Designing a binder for a carrier domain-containing protein

The target was a carrier domain-containing protein from Hyphomicrobiales.

Target sequence: MVQAHPTSLATPPDTRADTLSEALTRILGGILAAKGGLPDDVDLSTATFTSLDFNSVDYLEFVLNAEADLNLDIPDEAVLDPSLCSVATWAAWLAAHADELATPAIGSAGA

Starting minibinder sequence: DDDDDDDDDLAEKIERLLEKFMEEEIKEHGVSDEQRKQVEKKAKRLGSLLSKLLKNDDPPDFDELEKFIEKLVKKIFKKVEKLAKKKKKKK

Predicted starting complex, target first:
Amino acid sequence: MVQAHPTSLATPPDTRADTLSEALTRILGGILAAKGGLPDDVDLSTATFTSLDFNSVDYLEFVLNAEADLNLDIPDEAVLDPSLCSVATWAAWLAAHADELATPAIGSAGA
Amino acid sequence: DDDDDDDDDLAEKIERLLEKFMEEEIKEHGVSDEQRKQVEKKAKRLGSLLSKLLKNDDPPDFDELEKFIEKLVKKIFKKVEKLAKKKKKKK
């Protein structure tokens, strides 16, 4: 059940999620700065994308930059998941799923 | 089929815009067969995702959509060009 004990409660997703949240916040901030500037009184890590005047095209740019910066291939189903609506929810999702996405042992058809 | 041949299919509009800007970038920058394949793969995925996302949301007006798709295509080509530069030079 526990794949490598480092995924136990001792290494909770919130620690990895914090690191991911910082990286994703930088990505979000870069997109907003390019659009017209960063809001000063908004916590970019928790604000919903809809609260940031972030249309579907901006959101897709965020996902692509996240894939590039994190060196991950994000599945289309996660991109389209409405519950992933902020940096914090994305960071939590990635922290919980990155090992599963990078673990090809389950997807090995030859096995 | 639809009675509105003009432009009601958002997915078709996105595909046409992607194709338009990809052709313009290919003409402007010139790309190898490898680069073209990478660009086409990235653009196809982006087109599919954007179409699905905009079905759940009101799309920006056509002028805003066109400008953004042009921006995305330019980003794709710049990334692919950087990979090609690394490959053919060690500068």

All the structures and binding outcomes here were predicted by computation, and none has been measured.

Trial 1 made L50K, and recognition of the target was predicted to deteriorate sharply. Leu50, on the binder's second helix, had rested against the target's Leu60, and with lysine no reliable pose emerged. A charge was probably too costly on this nonpolar spot. The starting design remained the incumbent.

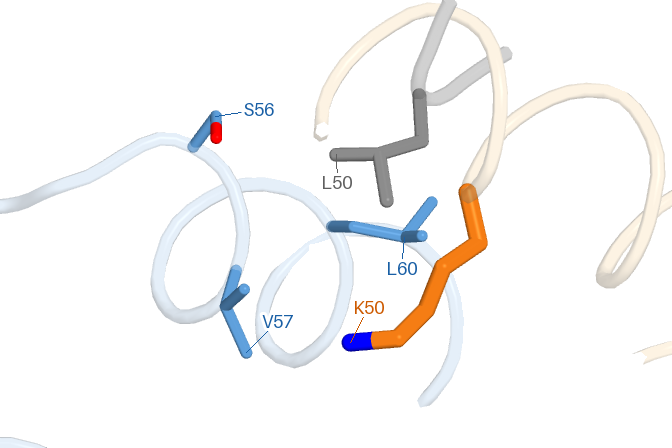
L50K beside target Ser56, Val57 and Leu60, with the old side chain gray, the new one orange and the target's residues blue. The close-ups each come from a single predicted structure, whose polar contacts are dashed; the description keeps to bonds found in a majority of the models.

In trial 2, the variant with L49S and L54S showed essentially unchanged predicted binding and was not kept. Leu49 had touched the target's Leu60, Asp76, Val79 and Leu80, whereas serine reached only Leu60. Ser54 replaced packing against target Ser56 with a backbone hydrogen bond. The binder shifted and rearranged its salt bridges, perhaps offsetting the lost packing.

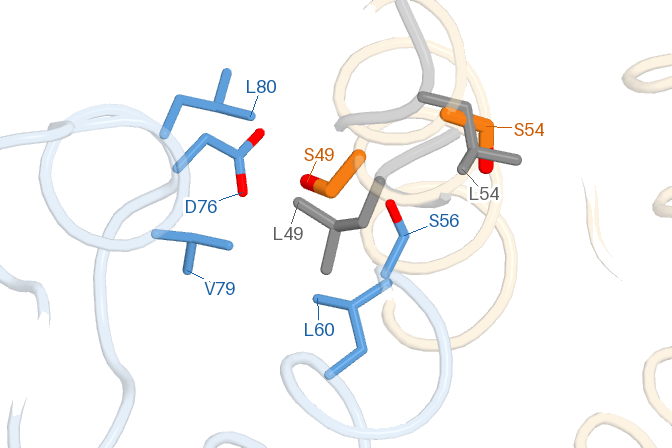
L49S and L54S with target Ser56, Leu60, Asp76, Val79 and Leu80.

For the binder carrying L49V and F68K, in trial 3, predicted association was on par with the incumbent, which stayed. Val49 kept the leucine's contacts except target Leu80. On the third helix, Lys68 lay against target Val57 as phenylalanine had, and formed a salt bridge with Asp58, but approached the like-charged Lys35. Gains and losses may have cancelled.

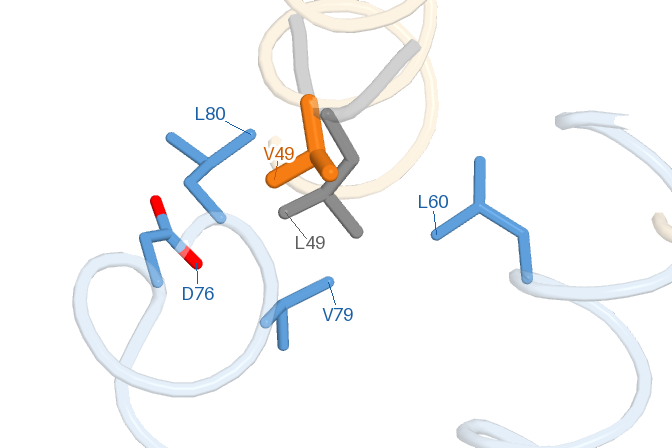
L49V with target Leu60, Asp76, Val79 and Leu80.

Trial 4 tested L49Y, and predicted binding worsened. Tyrosine held on to only target Asp76, while the binder's Arg45 lost its salt bridge to Glu67 and its hydrogen bond to the Ile74 backbone. The ring was probably too bulky here.

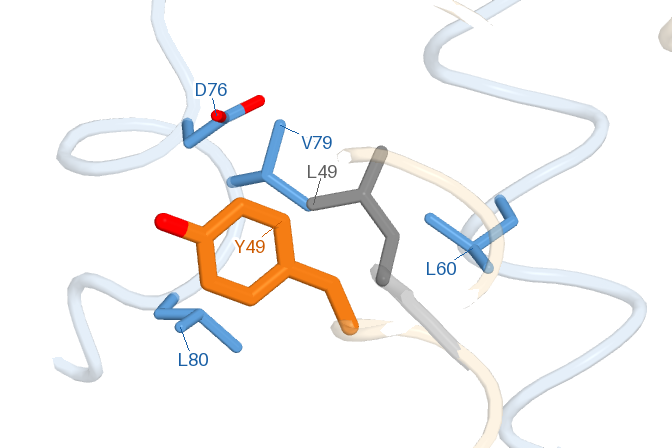
L49Y with target Leu60, Asp76, Val79 and Leu80.

In trial 5, K71F was predicted to be binding-neutral and was set aside. Lys71, on the third helix, had formed a salt bridge with target Glu61, which phenylalanine merely grazed. That bridge seemed dispensable, perhaps because the binder's Lys75 also paired with Glu61.

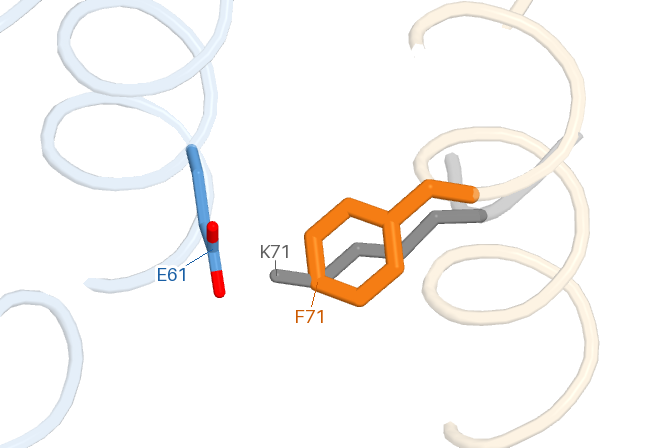
K71F with target Glu61.

With K79R, in trial 6, recognition was expected to improve. Lys79, farther along the third helix, had only brushed target Ala68. Arginine packed against Glu67 and Ala68, forming both a salt bridge and a backbone hydrogen bond with Glu67. Its broad, hydrogen-bonding tip plausibly engaged groups that lysine had missed. This design became the incumbent.

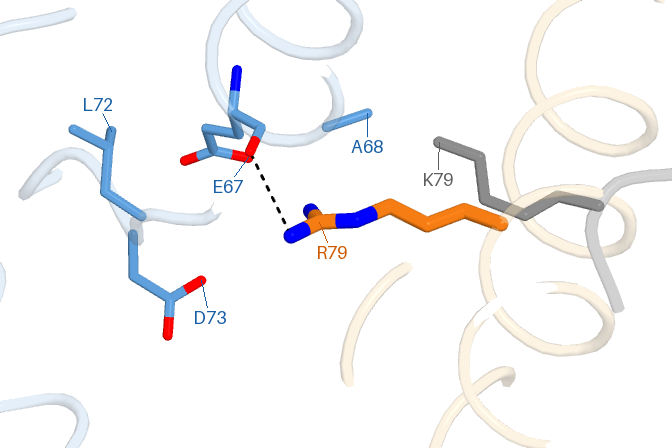
K79R with target Glu67, Ala68, Leu72 and Asp73.

The R45Y variant of trial 7 showed reduced predicted binding. Arg45, on the second helix, had bridged the target's Glu67 and Asp76 while hydrogen bonding to the Ile74 backbone. Tyrosine bonded to the backbone of Ile74 and Asp76 and lay against Pro75 and Asp76, but could form no salt bridge. This acidic patch appeared to prefer a positive charge.

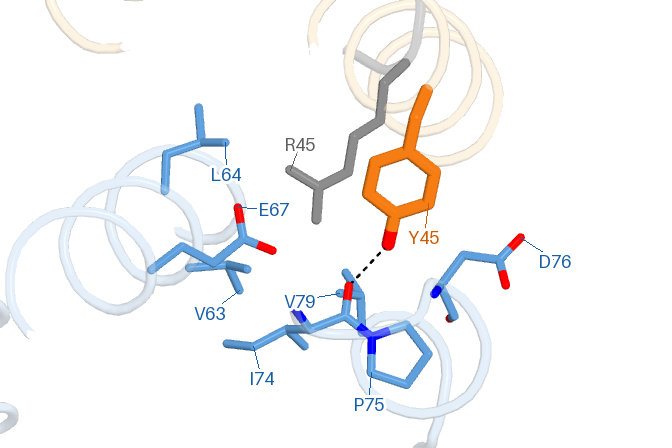
R45Y with target residues including Glu67, Ile74, Pro75 and Asp76.

For the binder carrying R45E and L54E, in trial 8, predicted association was strongly disfavored relative to the incumbent. Glu45 lost the arginine's bonds and placed a negative charge near target Asp76. Glu54, like the leucine in this incumbent, hardly met target Ser56. Repulsion at position 45 was the likelier cause, though the mutations were not separated.

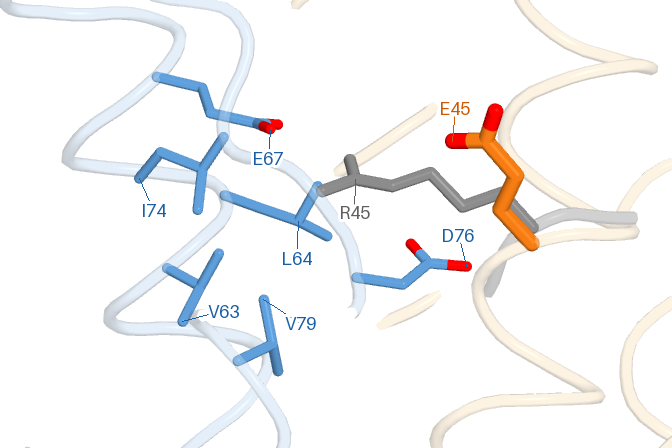
R45E with target residues including Glu67, Ile74 and Asp76.

Trial 9 combined R45F and L54Q, and predicted binding worsened greatly. No trustworthy pose remained to inspect. Phenylalanine could supply neither the charge nor the side-chain hydrogen bonds of Arg45, which may explain the loss, although Gln54 could have contributed.

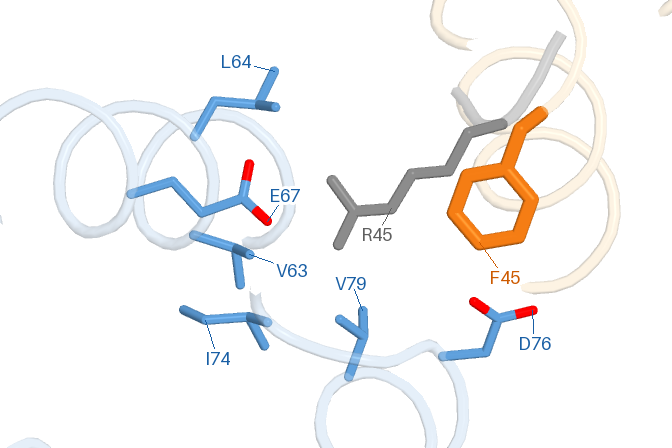
R45F with target residues including Glu67, Ile74 and Asp76.

In trial 10, L46F and L49A together were predicted to hinder binding. On the second helix, Phe46 extended the leucine's contact with target Leu60 to Val63, Leu64 and Glu67. Ala49, however, scarcely reached Val79 and Leu80, and the binder's Arg45 lost its bridge to Glu67. Either crowding by the ring or the space left by alanine could have been responsible.

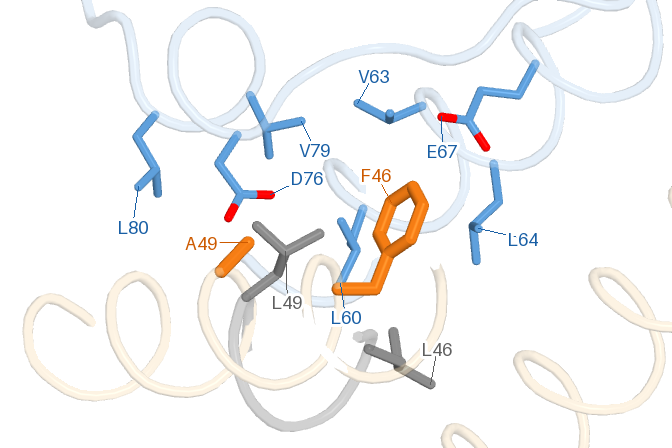
L46F and L49A with target residues including Leu60, Leu64, Val79 and Leu80.

With E64A, in trial 11, recognition was expected to continue unaltered, and the mutation was not retained. Neither side chain at this third-helix position made lasting contact with the target, and the contacts that appeared elsewhere brought no evident benefit.

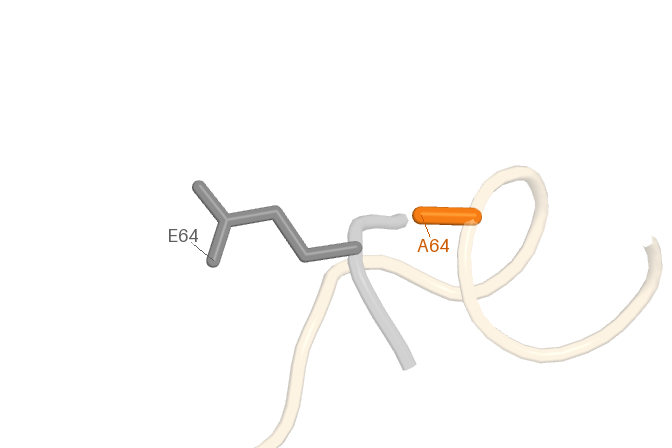
E64A, with no target residue close enough to be drawn.

The L50P variant of trial 12 showed greatly reduced predicted binding. Proline still touched target Leu60, but the pose moved, and the binder's Leu46 lost Leu60 while its Leu72 and Lys75 no longer packed against Glu61. Proline lacks the backbone hydrogen that a helix needs, so it probably distorted the second helix.

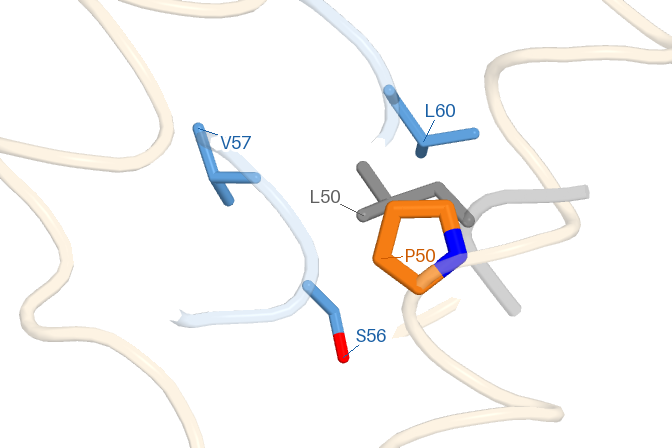
L50P with target Ser56, Val57 and Leu60.

For the binder carrying F68L and R79I, in trial 13, predicted association was favored over the incumbent. Leu68 preserved the contact with target Val57. Ile79 gave up the arginine's bonds to Glu67 and settled against Leu64, Asn65 and Ala68, as the pose shifted and the binder's Lys71 lost its bridge to Glu61. Nonpolar packing may have suited the new position of the helix, but this trial could not divide the credit. Both mutations were carried forward.

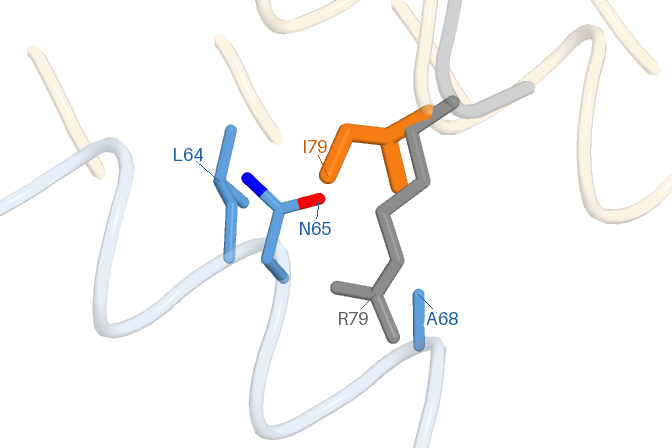
R79I with target Leu64, Asn65 and Ala68, the old binder laid onto the new pose.

Trial 14 introduced D57E, and predicted binding held. In the loop between the binder's second and third helices, Asp57 had hardly reached target Ser56, whereas the longer glutamate hydrogen bonded to it. Such a bond may gain little over bonding to water. The incumbent stayed.

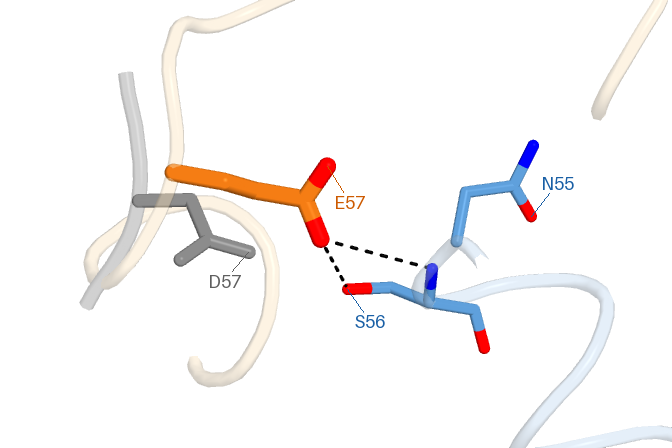
D57E with target Asn55 and Ser56.

In trial 15, K71F and I79R together were predicted to hinder binding severely. Phe71 packed against target Val57 and Glu61, where lysine had only skimmed Val57. Arg79 bonded to Asn65 and bridged to Asp69 but abandoned Leu64, and the binder's Leu50 lost Ser56 and Val57. Because K71F had been neutral earlier, suspicion fell on the arginine, though that comparison involved a different design.

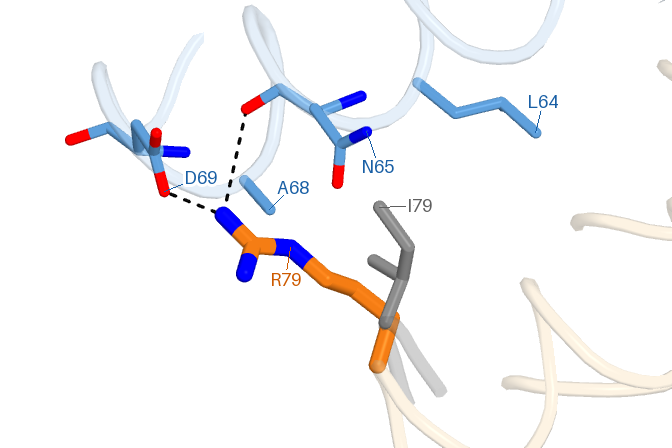
I79R with target Leu64, Asn65, Ala68 and Asp69.

With L49V and K75V, in trial 16, recognition was expected to improve. Val49 kept target Asp76 and Leu80 but released Leu60 and Val79. Val75, on the third helix, still packed against Glu61, without the lysine's salt bridge, and the binder's Leu68 gained target Asn55. With so much contact lost, the new contacts do not readily explain the gain, and neither mutation was tested alone. The pair entered the incumbent.

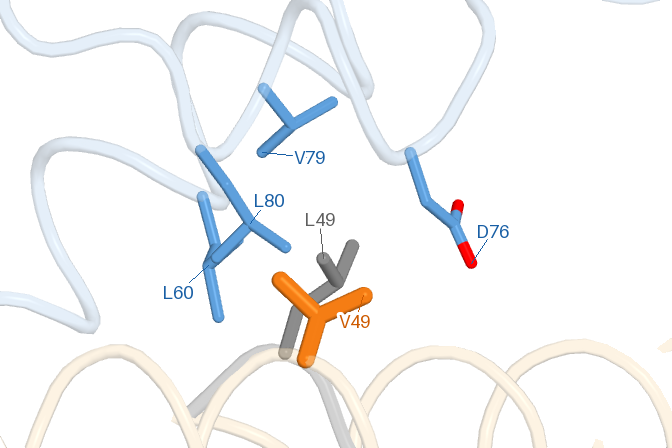
L49V with target Leu60, Asp76, Val79 and Leu80.

In trial 17, the D57E variant of this new incumbent showed unchanged predicted binding. Aspartate had no persistent target contact, and glutamate again hydrogen bonded to target Ser56. The bond again seemed to add little, and Asp57 was kept.

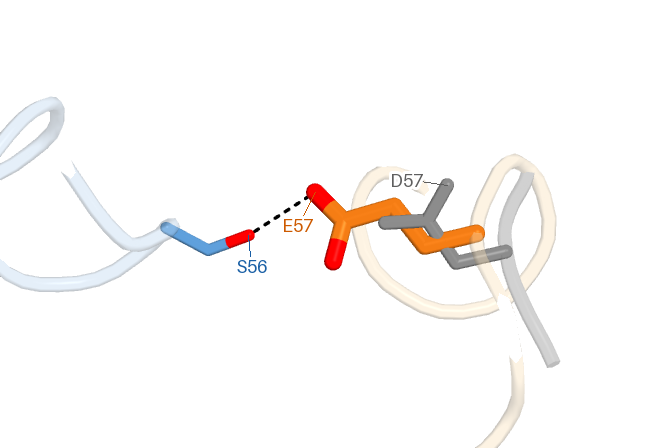
D57E with target Ser56.

For the binder carrying I79R alone, in trial 18, predicted association was strongly disfavored relative to the incumbent. Arginine left the isoleucine's place against target Leu64 and Asn65 to reach Ala68, hydrogen bond with Asn71 and the Leu72 backbone, and bridge to Asp73. The pose moved, and the binder's Leu68 lost Asn55 while its Lys71 lost Val57. Arginine had improved on lysine in an earlier design, but here its polar bonds apparently could not replace the isoleucine's packing.

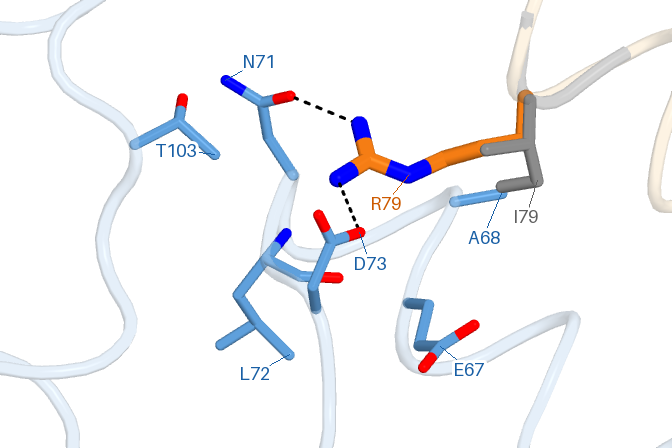
I79R with target residues including Ala68, Asn71, Leu72 and Asp73, the old binder laid onto the new pose.

The best design overall came from trial 16 and differed from the start by L49V, F68L, K75V and K79I. Its interface was modelled with confidence, and its predicted binding was far better than that of the starting design.

Final sequence: DDDDDDDDDLAEKIERLLEKFMEEEIKEHGVSDEQRKQVEKKAKRLGSVLSKLLKNDDPPDFDELEKLIEKLVKVIFKIVEKLAKKKKKKK

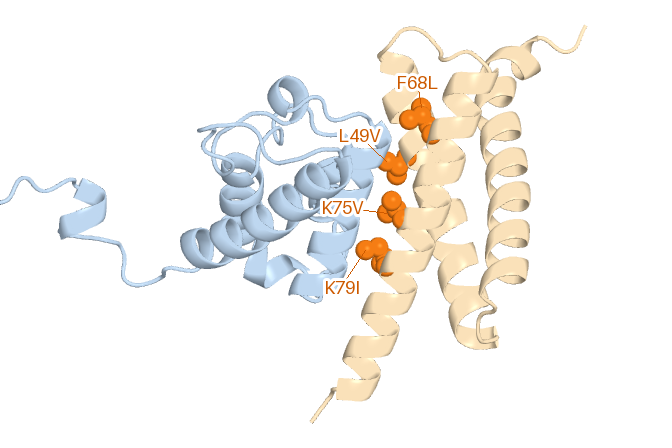
The final complex, with the target pale blue, the binder pale orange and the side chains that differ from the start as orange spheres.

For this target, the predictions favored nonpolar packing from two helices, bordered by positive charges. On the binder's second helix, they favored arginine at 45, facing the target's Glu67 and Asp76, and leucine at 50, against Leu60. Position 49 accepted leucine or valine near target Leu80, and even serine in one pairing. The binder's Leu46 and Leu53 completed this face, against Leu64 and against Ser56, Leu60 and Leu80, respectively.

On the third helix, the clearest predicted preference was for isoleucine over arginine at 79 in the final design, against target Leu64 and Asn65. Leu68 near target Val57 and Val75 against Glu61 each arrived in a favorable pair, so their separate worth remained uncertain. The binder's Leu72 covered Val57 and Leu60, while its lysines at 71, 78 and 82 paired with Asp58, Glu61 and Asp69.

The predictions argued against losing the positive charge at binder position 45, placing tyrosine at 49, or putting lysine or proline at 50. They gave little reason to change positions 57, 64 or 71, and they favored added polar bonds less than a well-seated nonpolar side chain at 79.